Student: Which surface of the target, a bacterial glutaredoxin, does this antibody Fv cover?

Target: MTAPVKLYTTRFCPYCVSAKRLLQNKHVDYLEISVDGDLNKRAEMTELSGRRTVPQIWIGDLHIGGFDELAALDRQGRLDSLLEQAQ

Starting design: VH: QVQLQQSGPRLVRPSQTLSLTCAISGDSITARGFYWSWIRQSPSRGLEWLGRTFAHDSEFNKYAVSVESRITVNPDTSRNQFTLQLNSVTPEDTALYYCAREPHEGADDDDFDYWGQGTLVTVSS VL: QSALTQPASVSGSPGQSITISCTGTSSDVELLKYIHWYQQHPDKAPKVLLYEISKRASGVSSRFSGSKSGNTASLTISGLQAEDQADYHCQSLDDDGYTVFGGGTKLTVL

Predicted complex (target, then binder):
């Protein structure tokens, strides 16, 4: 089992595209929550993350942050274990 | 305190290339959350977005269909500036040209659009 | 050929409220998700007024408000003042992620 992954995104954000590509290259299923033109969803993201920017990414209950944080974890060799910790 | 300073010729002959430069101070061209764009304005067409560059990845560069075959927007991160090149100009390209910082949808800052001072470019023999 | 249509001009007297419309063409739902409004005084670059339909830029008076209904975004200026006389532009992204400006509206304060 792998920890569930959730992203808040917008359609044209370059960092959202990059984050999804990273996860797709690792064959990770994720739940995408669009905030496009949705002030309520953006407010929800802001409350949960403390940030107004997209993407915002969770692995299970752990708030990773945005693309830079996700990519840093991958470069450090730590992302795979976070994704697999369900066991 | 971001400032965009434009430079380039004000007169260009038909069939030549219009080249403008936008120098950025108070922010980096690689600042997160922004595109760097060129817009022009004429009495007949109003504001016309021409295109933008994303300094981190040219895959996200985009050009208006009306000029797509003639336009290039290039960042220069070492000089903290970006350029417009518009090839094969005609008198219909006469306009007031602006550079601007364009927030993309993922940006945090919602009150920081910055525009250059404008450069009136005349295309004439 | 702008995908965003604005009236060419609007006028009002000091103290009145006026509304400037920005209408998307046909069924372009994506176009109205990202509406921004700019104010442009003569001989000056445009300046952001509202972003994301209704959020005011820093330092913008609460007399300026924005809304969207159906296929139309609206900029409303209440308590009209002489310095509000300017050109107003709406801007958004279309279905393919291209930036689009409306044709602009000249506001005259009578």

Tutor: It covers a largely hydrophobic patch of F12, C13, P14, Y15 and V17, plus the loop at T53 and V54. Around these lie the charged R11, R21, D36, R42, R52 and D68. Binder residues carry HC or LC for heavy or light chain, unprefixed residues are the target's, and numbering is sequential along each chain. All structures and outcomes here are computed predictions, not measurements.

Student: Does the variant with HC D108->S and LC D94->F retain, exceed or fall short of the starting design's binding?

Tutor: It is predicted to fall short. Serine removes the CDR-H3 charge that pairs with R52, while phenylalanine adds bulk where CDR-L3 only grazes F12. No reliable pose emerges, and neither replacement can be singled out.

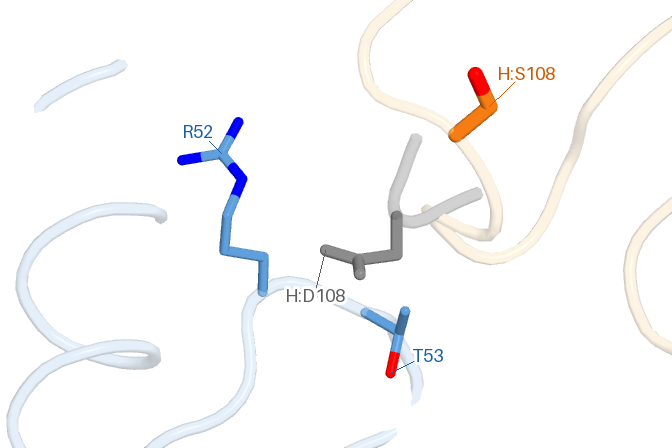
HC D108->S overlaid on the earlier pose near R52 and T53, with the old side chain gray, the new orange and target residues blue. Only one of the repeated predictions is pictured each time, with dashes for its possible hydrogen bonds; only those that persist from model to model count as bonds in the text.

Student: What do HC F60->V, LC Y34->I and LC G97->F do to binding?

Tutor: They greatly impair predicted binding, leaving the placement uncertain. HC F60 normally rests against P14 and V17, LC Y34 hydrogen-bonds to D36, and LC G97 skims F12. Lost aromatic contact, the missing hydroxyl or crowding could each contribute.

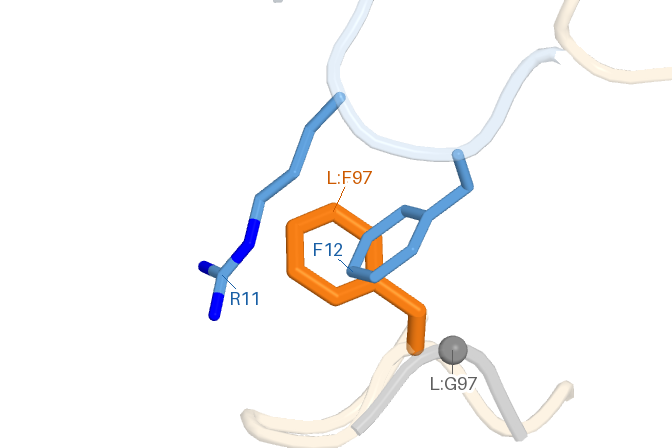
LC G97->F overlaid on the earlier pose, beside R11 and F12.

Student: Do HC R32->K and HC E105->D do anything to binding at all?

Tutor: Not really, the prediction is neutral. Lysine keeps arginine's Y15 contact and D68 salt bridge. The shorter aspartate trades T10 and R42 for contact with T53 and a backbone hydrogen bond with V54. The start remains the running best.

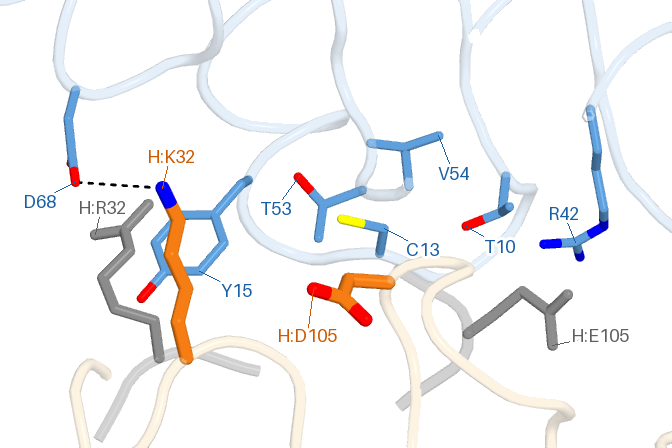
HC E105->D and HC R32->K, with Y15, R42, T53, V54 and D68.

Student: Suppose HC Y35->F, HC F54->W and HC H104->F are introduced. What happens?

Tutor: Binding likely improves, and this becomes the running best. All three positions keep touching P14, the latter two keep Y15, and HC F104 also reaches C13, although HC E105 loses its hydrogen bond to R42. Less polar rings at HC 35 and 104 may suit this hydrophobic patch, but the credit belongs to the set.

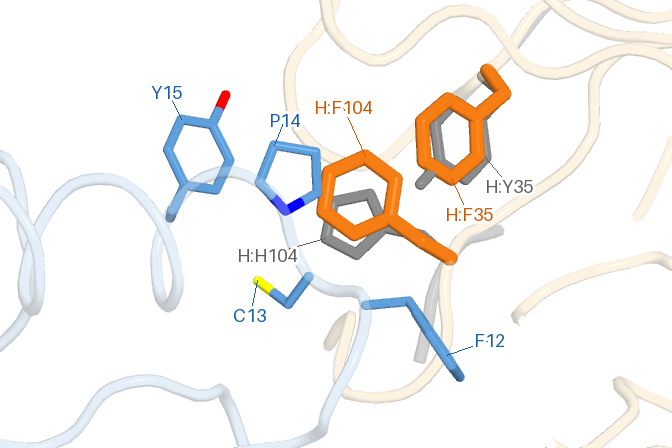
HC H104->F and HC Y35->F, with F12, C13, P14 and Y15.

Student: How does a variant with HC F35->P and HC D108->K compare with that running best?

Tutor: It falls far short in the prediction, with no dependable pose. Proline removes the aromatic ring against P14 and may distort CDR-H1, while lysine brings a positive charge to a position beside R52. Either could be costly.

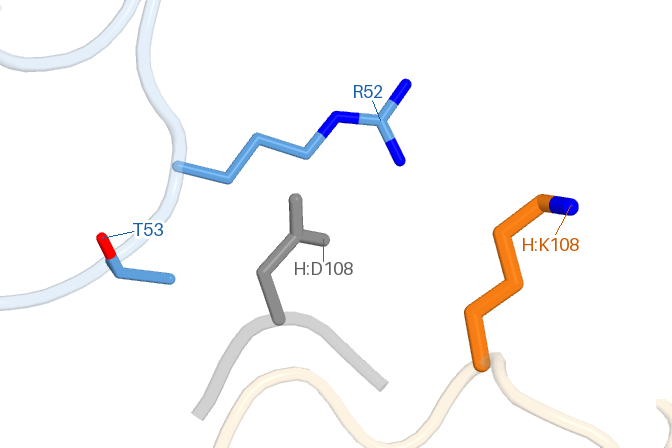
HC D108->K overlaid on the earlier pose, near R52 and T53.

Student: Explain what HC E59->W and HC F60->R do.

Tutor: They severely impair modelled binding. These CDR-H2 neighbours supply a salt bridge to R21 and a ring against P14 and V17. The new contacts are uncertain, but tryptophan cannot form that bridge, and arginine probably suits the nonpolar pair poorly.

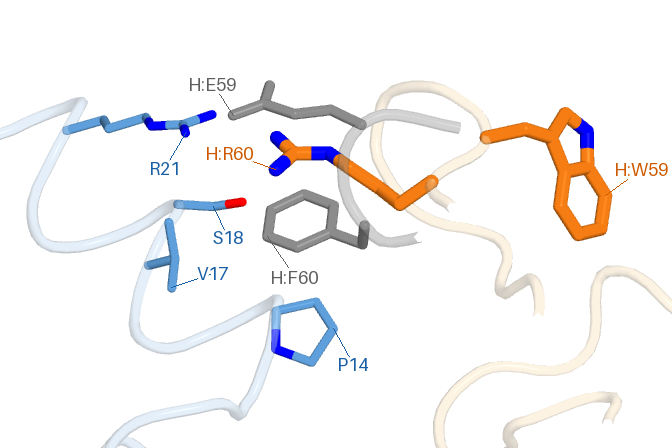
HC F60->R and HC E59->W overlaid on the earlier pose, with P14, V17, S18 and R21.

Student: Does LC E30->F make any difference?

Tutor: Yes, it strengthens predicted binding and is carried forward. The CDR-L1 glutamate pairs with R11 but also sits near the like-charged D36. Phenylalanine lies against R11, F12 and D36, so broader contact and relief from repulsion plausibly outweigh the lost salt bridge.

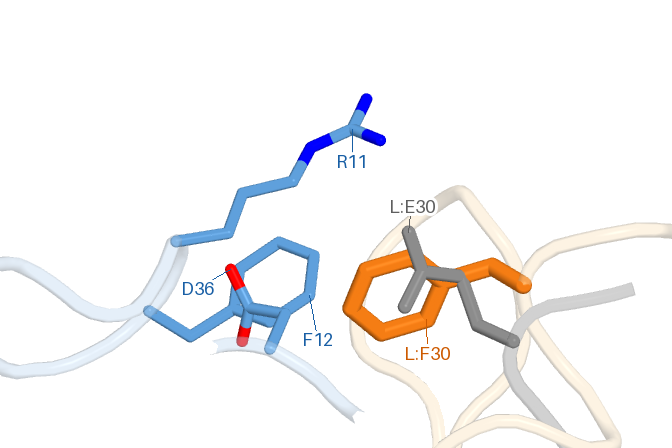
LC E30->F, with R11, F12 and D36.

Student: What happens if HC W54->F and HC D110->H go in?

Tutor: Binding is expected to improve, and both join the running best. Phenylalanine, restored at HC 54, still meets P14 and Y15. HC D110 has no stable partner by now, and histidine just brushes F12. Nearby, R42 gains a backbone hydrogen bond from HC G106 and a salt bridge from HC D109, so the benefit may be indirect.

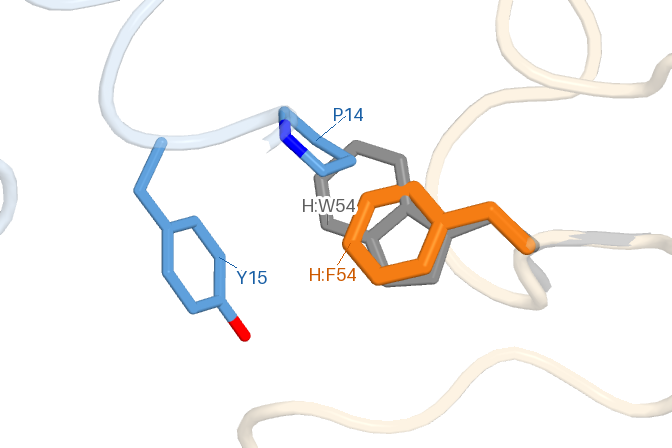
HC W54->F, with P14 and Y15.

Student: With LC D94->L and LC G97->L, is binding retained, exceeded or reduced?

Tutor: Predicted binding is reduced. LC L94 only grazes F12, like the aspartate, while LC L97 gains contact with R11 and F12. However, CDR-H3 loses both new bonds to R42, and HC A107 engages R42 and R52 instead. That may be a poor trade.

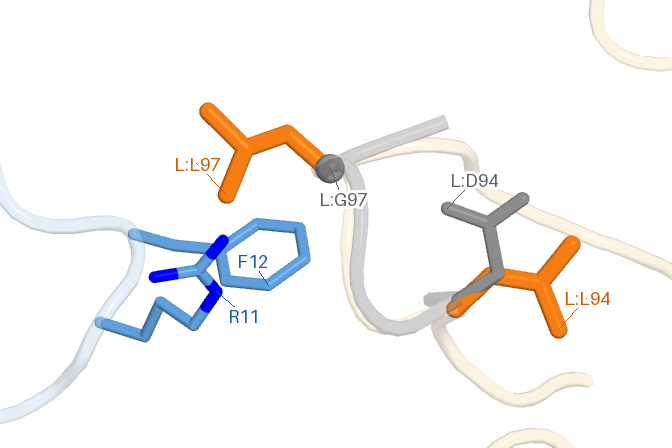
LC G97->L and LC D94->L, with R11 and F12.

Student: What does HC F104->R do to binding?

Tutor: It sharply impairs computed binding. The ring covers C13, P14 and Y15, whereas arginine finds no lasting contact, and the backbone hydrogen bond from HC G33 to Y15 disappears too. A flexible, charged side chain seems ill suited to this hydrophobic centre.

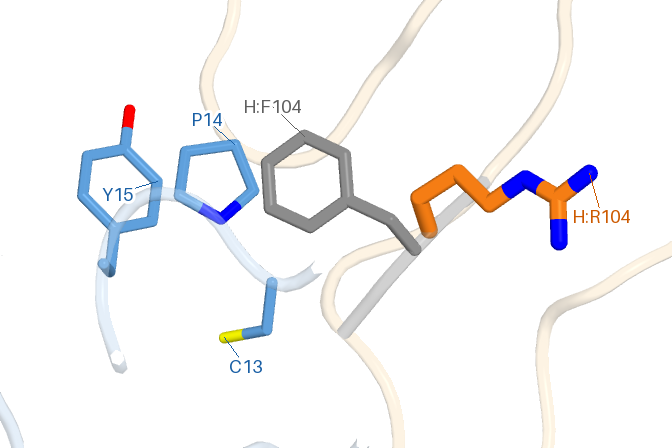
HC F104->R, with C13, P14 and Y15.

Student: Do HC R32->T, HC E59->L and HC E105->D change anything?

Tutor: Yes, they weaken predicted binding greatly. Threonine keeps Y15 but loses the D68 salt bridge, and leucine loses the one to R21. Aspartate holds the V54 backbone bond but gives up T53. The lost charge pairs are plausible causes, though neither is isolated.

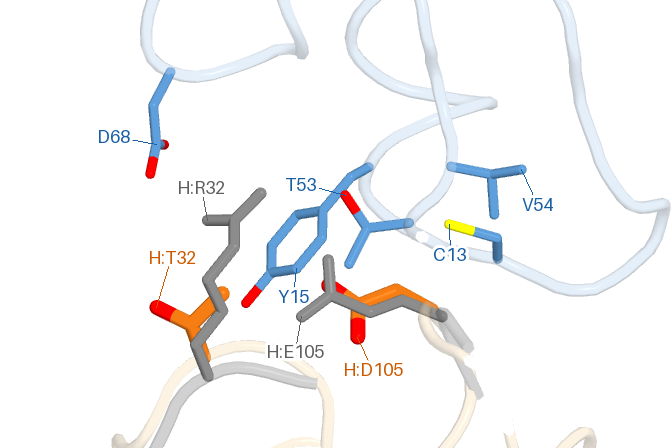
HC E105->D and HC R32->T, with C13, Y15, T53, V54 and D68.

Student: Suppose HC R32->K comes with HC E59->P. What then?

Tutor: Binding probably weakens a great deal. Lysine preserves the Y15 and D68 contacts, while proline abandons R21 and may strain CDR-H2. Suspicion therefore falls on the proline.

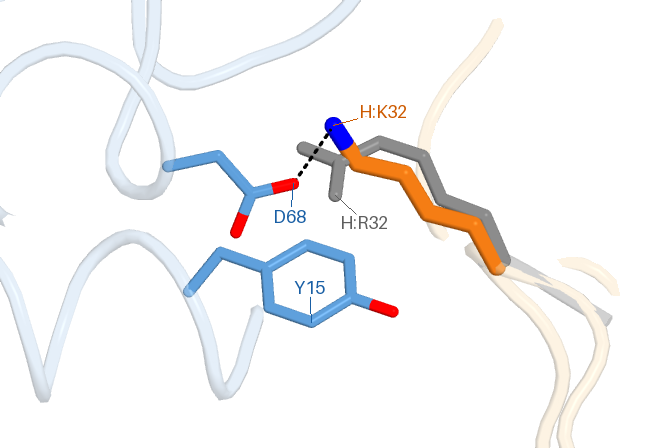
HC R32->K, with Y15 and D68.

Student: Does combining HC E105->Y, HC H110->W and LC Y34->R match, beat or trail the running best?

Tutor: It is predicted to trail, despite reasonable local contacts. Tyrosine keeps Y15, T53 and the V54 backbone bond, tryptophan settles against F12, and arginine forms a salt bridge with D36. The cost may lie at R42, which loses its bonds to HC G106 and HC D109 and now has the positive LC K55 nearby.

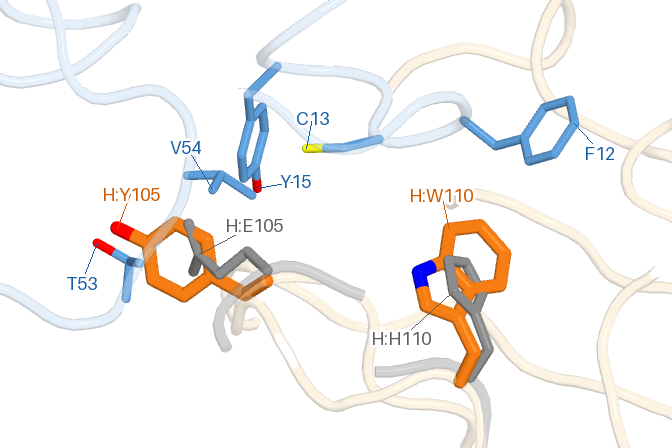
HC E105->Y and HC H110->W, with F12, C13, Y15, T53 and V54.

Student: Explain the effect of LC F30->R.

Tutor: It badly impairs modelled binding. Arginine keeps none of the ring's contacts with R11, F12 and D36, perhaps because R11 repels it. D36 also loses its contact with LC K33 and its hydrogen bond from LC Y34.

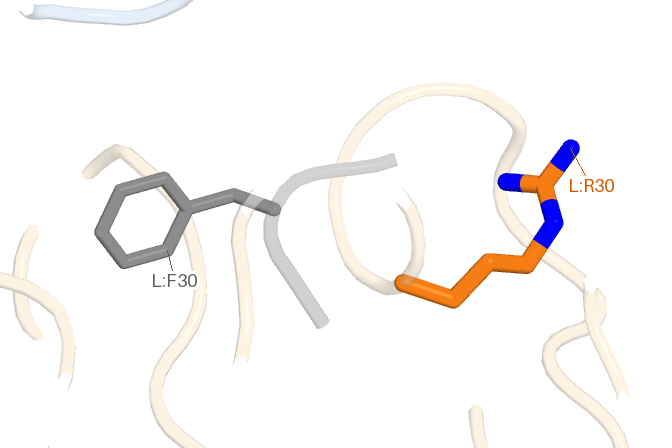
LC F30->R, with the old binder overlaid on the new pose.

Student: Does HC F35->I affect binding at all?

Tutor: Yes, predicted binding is much weaker. Phenylalanine rests on P14, but isoleucine makes no consistent contact. Since tyrosine also reaches P14, the position appears to need a ring's reach and shape as well as hydrophobicity.

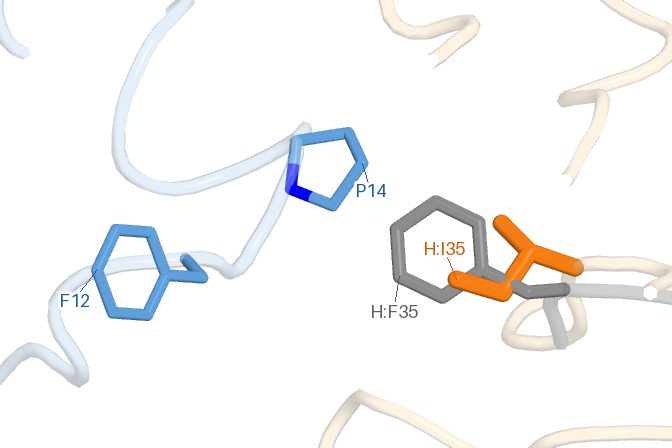
HC F35->I, with F12 and P14.

Student: What if LC E52->A and LC G97->F are introduced?

Tutor: Binding likely drops steeply. Alanine loses CDR-L2's faint contact with L39 and R42, while phenylalanine leans on F12. Again R42 loses its two CDR-H3 bonds and sits near LC K55. The glutamate may help balance charge there, but added bulk at LC 97 could also be responsible.

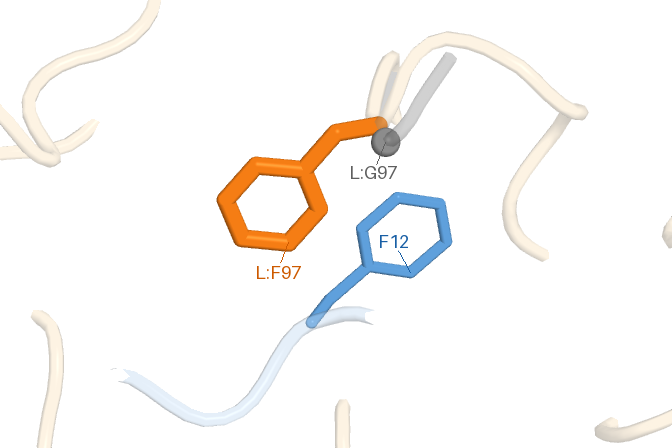
LC G97->F, with F12.

Student: Does HC R32->K alone retain, exceed or fall short of the running best's binding?

Tutor: It is predicted to retain it, so the running best stands. Lysine keeps Y15 but here lacks the D68 salt bridge, suggesting that bridge is dispensable. This also points to HC E59->P as the damaging half of the earlier pair.

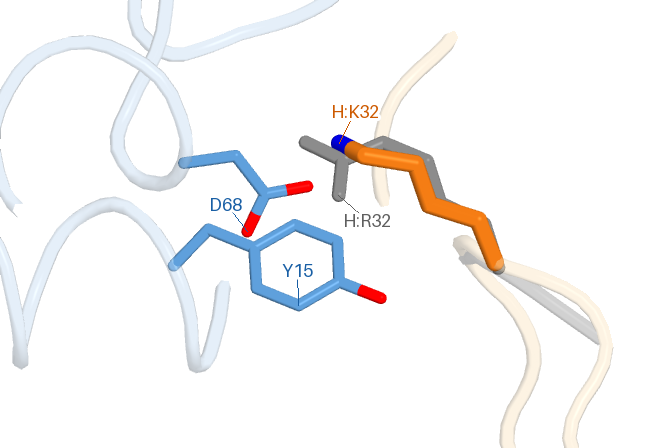
HC R32->K, with Y15 and D68.

Student: Which design is best overall?

Tutor: The one carrying HC Y35->F, HC H104->F, HC D110->H and LC E30->F. Its predicted binding is far better than the start's, and its interface is confidently modelled.

Final design: VH: QVQLQQSGPRLVRPSQTLSLTCAISGDSITARGFFWSWIRQSPSRGLEWLGRTFAHDSEFNKYAVSVESRITVNPDTSRNQFTLQLNSVTPEDTALYYCAREPFEGADDHDFDYWGQGTLVTVSS VL: QSALTQPASVSGSPGQSITISCTGTSSDVFLLKYIHWYQQHPDKAPKVLLYEISKRASGVSSRFSGSKSGNTASLTISGLQAEDQADYHCQSLDDDGYTVFGGGTKLTVL

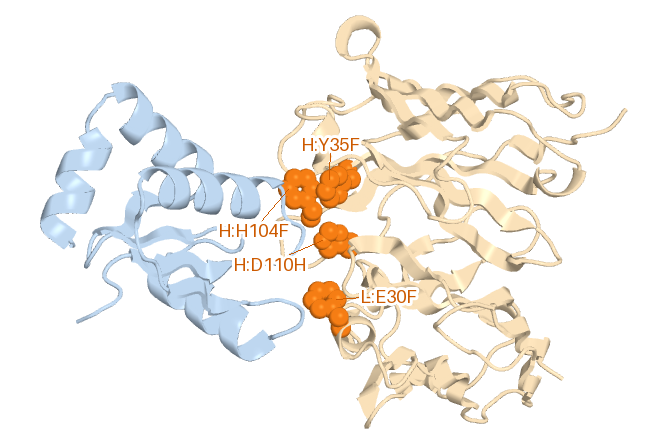
The final complex, with the target pale blue, the binder pale orange and side chains that differ from the start as orange spheres.

Student: What does this target want from a binder?

Tutor: The predictions favor aromatic rings around P14 and Y15, with phenylalanine at HC 35, 54, 60 and 104, and another at LC 30 against R11, F12 and D36. Single replacements support this most directly at HC 35, HC 104 and LC 30.

At the rim, they favor HC E59 facing R21, LC Y34 bonding to D36, and a CDR-H3 that holds R42 through HC G106 and HC D109, though this evidence comes from combined replacements. HC 32 accepts arginine or lysine.

They disfavor arginine at HC 104 or LC 30, isoleucine at HC 35 and proline at HC 59. Bulk at LC 97 also deserves caution: every variant carrying it fares worse, even when it adds contact with F12.